Mutating a minibinder against a non-canonical purine NTP pyrophosphatase

The starting design is a 67-residue minibinder of three helices, set against the helix and loop surface of a non-canonical purine NTP pyrophosphatase. All structures here are computed, and every change in binding is a model's judgement of a predicted interface rather than a measurement.

Target: MKIRFLSANEQKLLEVRKILEPVGVDVMPVARKIAEIQTENEVELVRDKLTKAFSIIGRPLFVEHTGLYLDGLNGLPAGLTRIFWNRLEAERFVSLVQGLDTNCVTAKTLLGYCDGRKMTLFEGQVRGTIASRPAGSDGFQWDCVFIPDGYSQTFAEMGEHKHEISMRRLALNKLATHLKRTRGT

Starting design: MSPSELSLQFAKEIYNQYKKEPFESEEELEEELGDAFSAILDDPDLSPEKRKFYEKFVKDNGIELPQ

Structure prediction before any mutation:
Amino acid sequence: MKIRFLSANEQKLLEVRKILEPVGVDVMPVARKIAEIQTENEVELVRDKLTKAFSIIGRPLFVEHTGLYLDGLNGLPAGLTRIFWNRLEAERFVSLVQGLDTNCVTAKTLLGYCDGRKMTLFEGQVRGTIASRPAGSDGFQWDCVFIPDGYSQTFAEMGEHKHEISMRRLALNKLATHLKRTRGT
Amino acid sequence: MSPSELSLQFAKEIYNQYKKEPFESEEELEEELGDAFSAILDDPDLSPEKRKFYEKFVKDNGIELPQ
Repeated sequence: MKIRFLSANEQKLLEVRKILEPVGVDVMPVARKIAEIQTENEVELVRDKLTKAFSIIGRPLFVEHTGLYLDGLNGLPAGLTRIFWNRLEAERFVSLVQGLDTNCVTAKTLLGYCDGRKMTLFEGQVRGTIASRPAGSDGFQWDCVFIPDGYSQTFAEMGEHKHEISMRRLALNKLATHLKRTRGT
Repeated sequence: MSPSELSLQFAKEIYNQYKKEPFESEEELEEELGDAFSAILDDPDLSPEKRKFYEKFVKDNGIELPQ
């Protein structure tokens, strides 16, 4: 079974393939710029992105978005996470969170899959905290400040081990189950 | 796999997949390749080292980026 993954990022493709290839899904990358609407609502963002991507590609595909939901900001930045991170960067982001009532956060990945007829969304989330300082050399964006519950290290410090528990893995497992069910029955 | 090996594998895969697609013309293929590598180069998370790698790949393979 072949599906397309909208990604310009080689690391994301590697992670996706680790989960989907073992279940008989051949993942083809598609590098294409799709404008993301500026909204805190990740569901709205992903549905819009998926609709745009399918109108251009015309083949079964999925898209993804990952955001941070800070308890101390009443769930912000959510769908606006990239703009927050790019403007604040690591030190200012940590400083912002230290001024809040709590450093508790949820990291959430939302996958949107279109089979050509229906859009289906799959969600994975990991609870954690924002570190008191950035740590780890290999940060994809906020990886250097996110400490998942049950661990003492940031995602950046965990390196490849984060992929065993990540929001993306959790969401991809649900997509994989969906694809197996729709093929096997 | 090292970061540079992963970037090379990804670039080659995109390039080779697009060359095999049943595009209606050579002009359409060239335009689609340009759009694909433009998306890679415009990724806001692209490191300076990876940007230099992909710019070289584009040049070495005669890929025309959109203006």

The binder's first helix lays Leu6, Phe10, Ile14 and Gln17 across the target, with Phe10 touching target Ala8, Glu10, Leu13 and Pro29. Its second helix runs beside target Ala31 to Lys33, and its third reaches target Glu10 through Lys50 and Tyr54. Each variant is made from, and compared with, the best design so far, called the incumbent.

The first variant, E13W, is predicted to weaken binding greatly. Binder Glu13 forms a salt bridge with target Arg17 and rests against target Pro29, whereas the tryptophan variant cannot be placed reliably. Losing the charge pair and adding a bulky ring could both contribute.

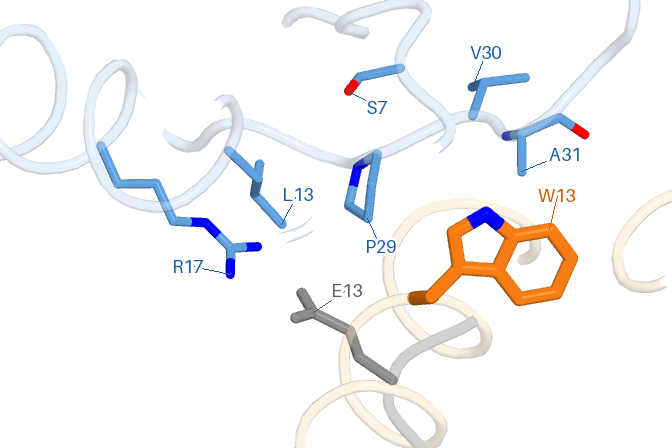
E13W overlaid on the earlier pose near target Arg17 and Pro29, with the old side chain gray, the new one orange and target residues blue. Dashes in these pictures mark polar contacts in a single prediction; a bond that most other predictions lack is treated as absent in the text.

With D43E, predicted binding is improved. Asp43, in a binder loop, only grazes target Ala8 and Asn9, while glutamate settles against both and hydrogen bonds to Asn9. Its extra methylene apparently supplies the reach, outweighing a few contacts lost by binder Asp35 and Ala39. This variant becomes the incumbent.

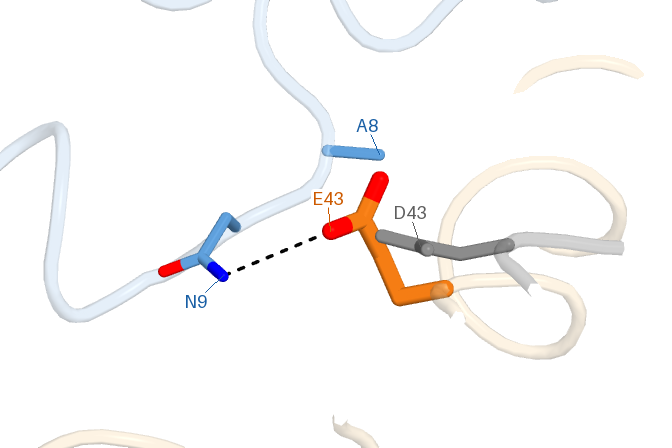
D43E beside target Ala8 and Asn9.

Predicted affinity falls sharply with Q17V+E31R. Valine in the first helix keeps the glutamine's contact with target Met28, and binder position 31 has no lasting contact before or after its charge is reversed. The binder shifts on the target, but the contacts do not reveal which mutation is responsible.

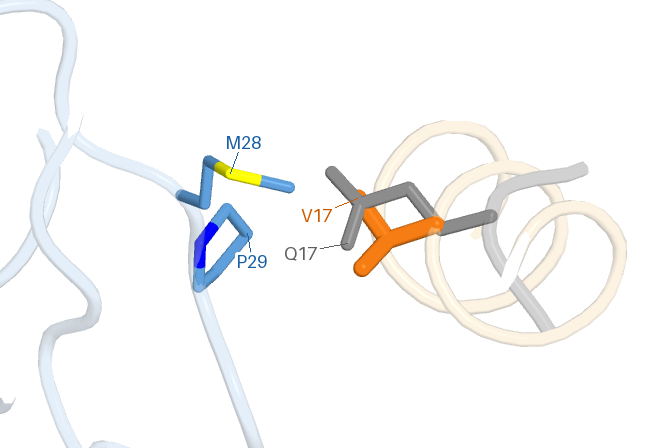
Q17V beside target Met28 and Pro29.

Q9A+K50Q is predicted to be beneficial. Alanine gives up binder Gln9's marginal contact with target Arg17. In the third helix, Gln50 stays against target Glu10 and replaces the lysine's salt bridge with a hydrogen bond, so a neutral partner seems sufficient there. Neither mutation can be credited alone, and both are carried forward.

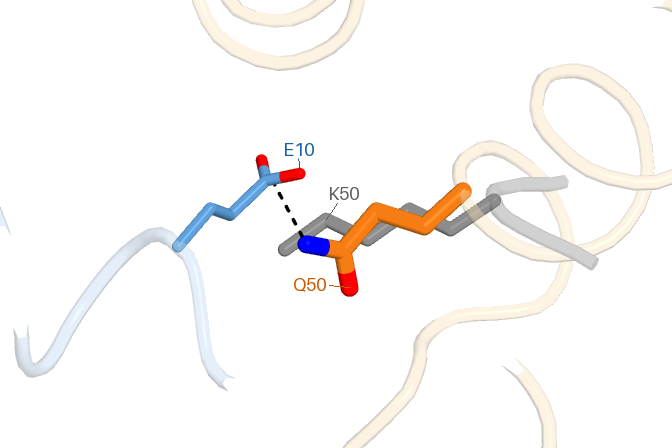
K50Q beside target Glu10.

Predicted binding is reduced by Q17V+S38E. In the incumbent, binder Gln17 lies against target Met28 and hydrogen bonds to the backbone of Pro29; valine cannot make that bond and only skims both residues. In the second helix, Glu38 touches target Lys33 but loses the serine's hydrogen bond without forming a salt bridge. These losses may explain the result, although contacts also change elsewhere.

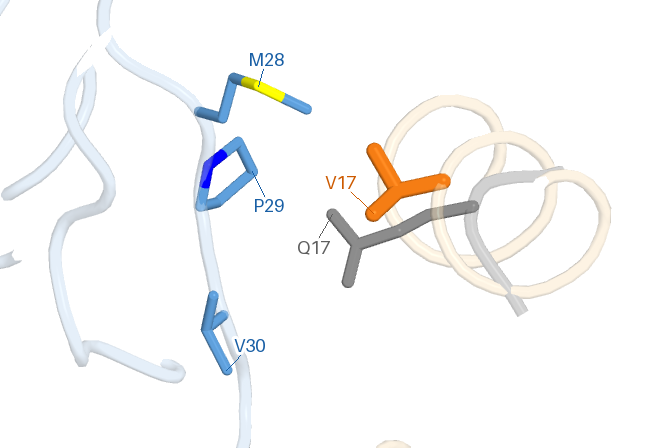
Q17V near target Met28, Pro29 and Val30.

L6R+D42S is predicted to be strongly deleterious. Binder Leu6 lies against target Glu10, but arginine, despite its complementary charge, contacts target Leu14 instead. In the second helix, Ser42 offers target Lys33 only a hydrogen bond where aspartate provided packing and a salt bridge. Either loss could matter.

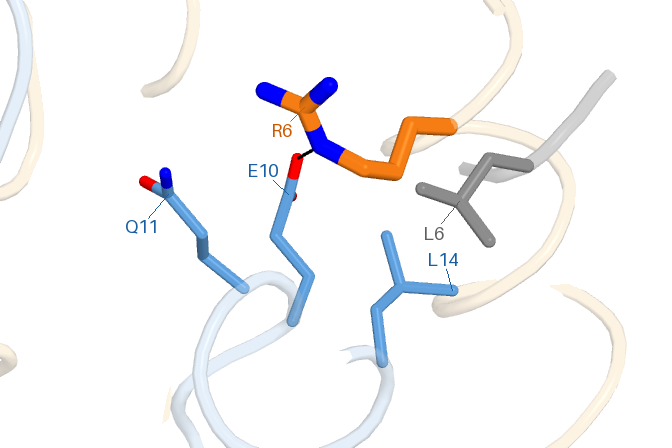
L6R near target Glu10, Gln11 and Leu14.

For E13R+E43Q, predicted affinity falls steeply. No dependable binding arrangement emerges, so the new contacts are unknown. Arginine would put a positive charge where binder Glu13 pairs with target Arg17, making repulsion plausible, while glutamine removes the charge from the loop residue that bonds to target Asn9.

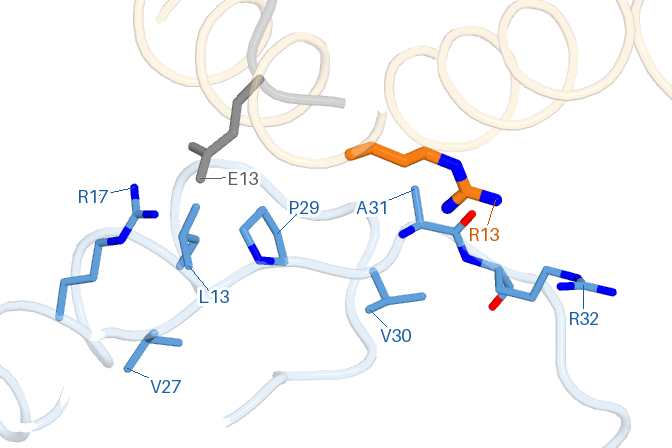
E13R overlaid on the earlier pose near target Leu13, Arg17 and Pro29.

A39Y+E43Q is predicted to weaken binding severely, again leaving the binder's position uncertain. Binder Ala39 sits against target Arg32, where a tyrosine ring may not fit. Because E43Q has appeared only with other mutations, its own effect remains unresolved.

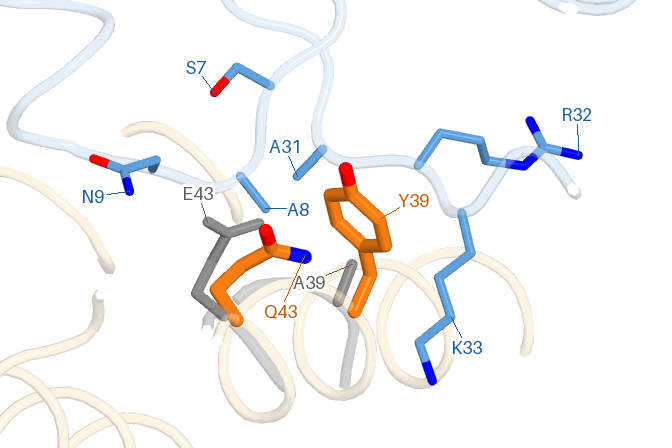
A39Y+E43Q overlaid on the earlier pose near target Ala8, Asn9, Arg32 and Lys33.

Predicted binding is greatly reduced with L6S+E13D. Binder Ser6 trades leucine's packing against target Glu10 for a hydrogen bond, and Asp13 retains both the salt bridge to target Arg17 and the contact with Pro29. Lost hydrophobic surface or the shorter acid's geometry may be costly, but the contacts alone do not explain so large a change.

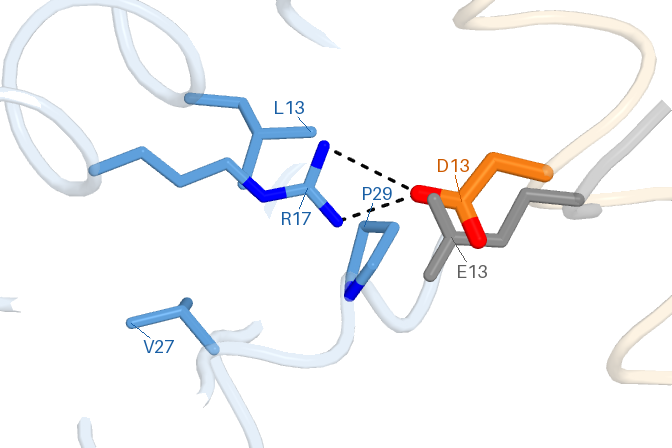
E13D near target Leu13, Arg17 and Pro29.

With I40Y+D42Y, predicted affinity falls a long way, and the model finds no convincing placement. Binder Ile40 normally meets target Ala8, and Asp42 pairs with target Lys33. Two aromatic rings probably crowd this face of the second helix, and one also removes a salt bridge.

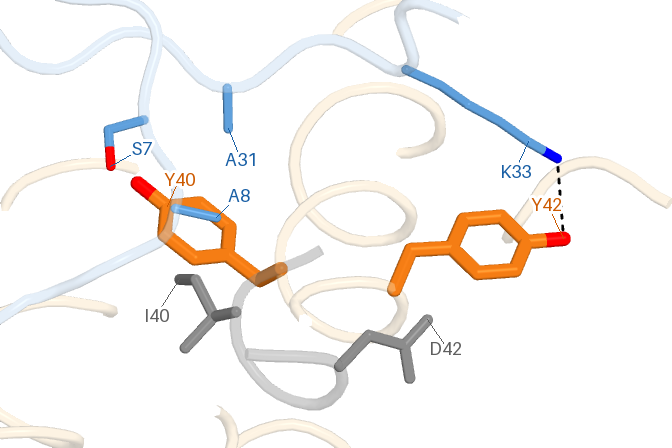
I40Y+D42Y near target Ala8, Ala31 and Lys33.

I14G+Y18F is predicted to be highly deleterious, with no trustworthy complex to inspect. Glycine removes the side chain with which binder Ile14 covers target Pro29, and it tends to destabilize helices. This seems the likelier cause, since phenylalanine only removes a hydroxyl from binder Tyr18, which is at the fringe of target Ala31 and Arg32.

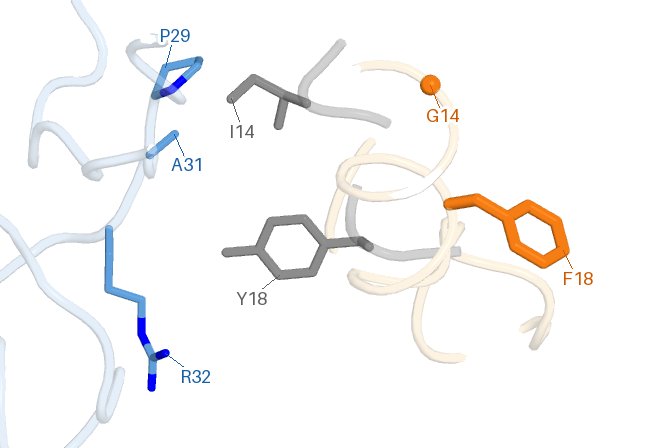
I14G+Y18F overlaid on the earlier pose near target Pro29, Ala31 and Arg32.

A39Y+P44M brings a large fall in predicted affinity, and the binder's placement is unresolved. Tyrosine again replaces the small residue facing target Arg32, consistent with crowding. However, methionine also replaces binder Pro44, which touches target Gln141 and may stiffen its own loop.

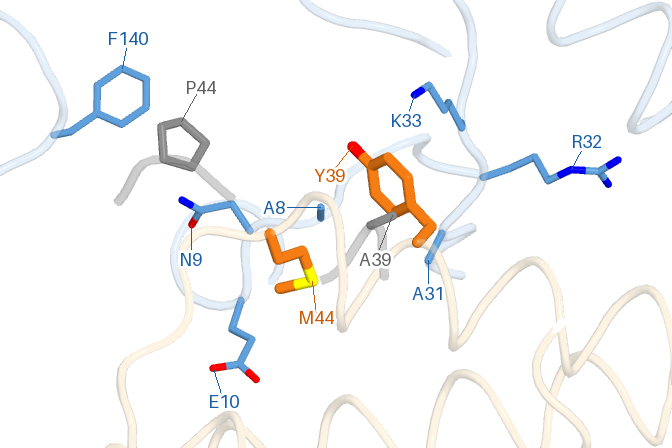
A39Y+P44M near target Asn9, Arg32, Lys33 and Phe140.

Y18I+D60E is predicted to strengthen binding. Binder Ile18 loses the tyrosine's faint contact with target Ala31 and Arg32, and position 60, in the third helix, has no regular target contact with either acid. Binder Tyr54 gains packing against target Glu10, suggesting an indirect adjustment that cannot be assigned to either mutation. The pair joins the incumbent.

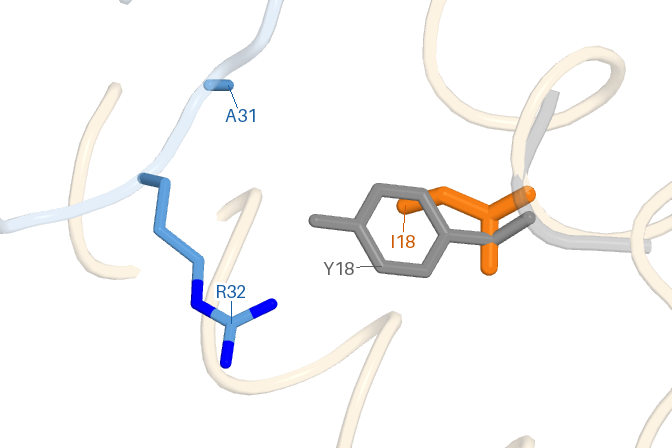
Y18I near target Ala31 and Arg32.

Predicted binding is much reduced by L6E+A39I. Binder Glu6 brings a negative charge close to target Glu10. Ile39 adds target Ala8 to the alanine's contacts with Arg32 and Lys33, but binder Ser38 and Asp42 both lose their hold on Lys33. Repulsion at one site and crowding at the other are reasonable explanations.

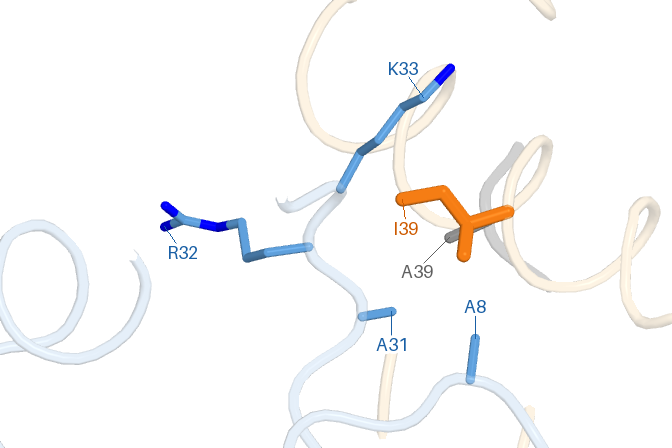
A39I near target Ala8, Arg32 and Lys33.

P3L+E32D is predicted to be essentially neutral. Near the binder's N terminus, leucine brushes target Glu10 as proline did, and also Gln11. In the second helix, the shorter Asp32 loses the glutamate's salt bridge to target Arg32, suggesting that this pairing is dispensable or its loss is offset. The incumbent is retained.

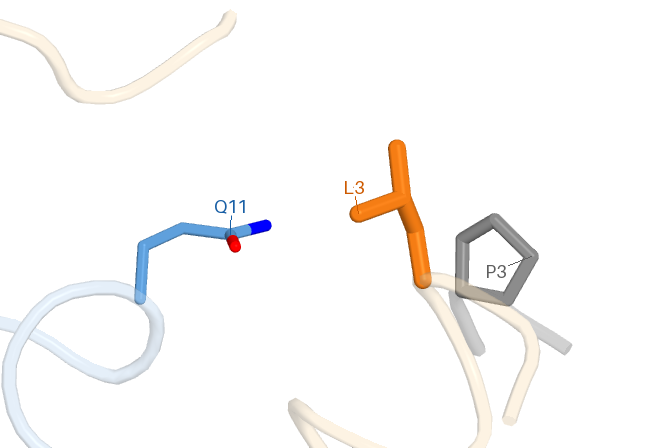
P3L beside target Gln11.

The best design overall carries Q9A+Y18I+D43E+K50Q+D60E. Its predicted binding is greatly improved over the start, and its interface is modelled with confidence.

Final design: MSPSELSLAFAKEIYNQIKKEPFESEEELEEELGDAFSAILDEPDLSPEQRKFYEKFVKENGIELPQ

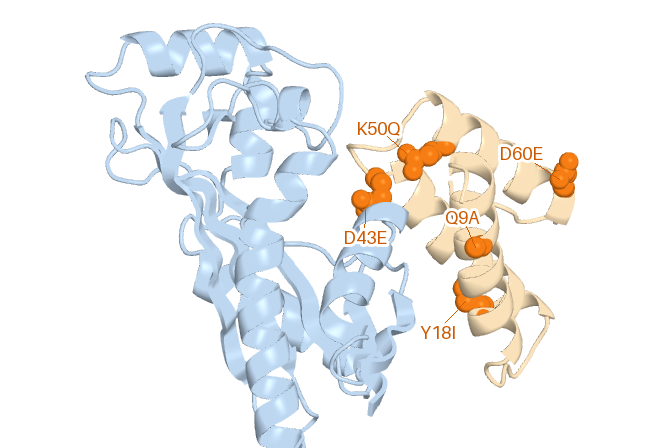
The final complex, with the target pale blue, the binder pale orange and side chains that differ from the start as orange spheres.

For this target, the predictions favor a hydrophobic first-helix face, with binder Leu6 against target Glu10, Phe10 spanning Ala8 to Pro29, and Ile14 over Pro29 and Ala31. They favor glutamate at binder position 13 for target Arg17, and glutamine at 17 for the Pro29 backbone. Along the second helix, the preferred pattern is a small Ala39 and an aliphatic Ile40, with Ser38 and Asp42 holding target Lys33. A glutamate at 43 to reach target Asn9 is the only gain traced to a single mutation. Target Glu10 is well served by neutral hydrogen bonds from binder Ser7, Gln50 and Tyr54.

The predictions disfavor replacing Glu13, putting polar or charged residues at 6, glycine at 14 or valine at 17, adding bulk at 39 or 40, and removing the acid at 42. Most of these cautions come from paired mutations, so the individual preferences remain inferences.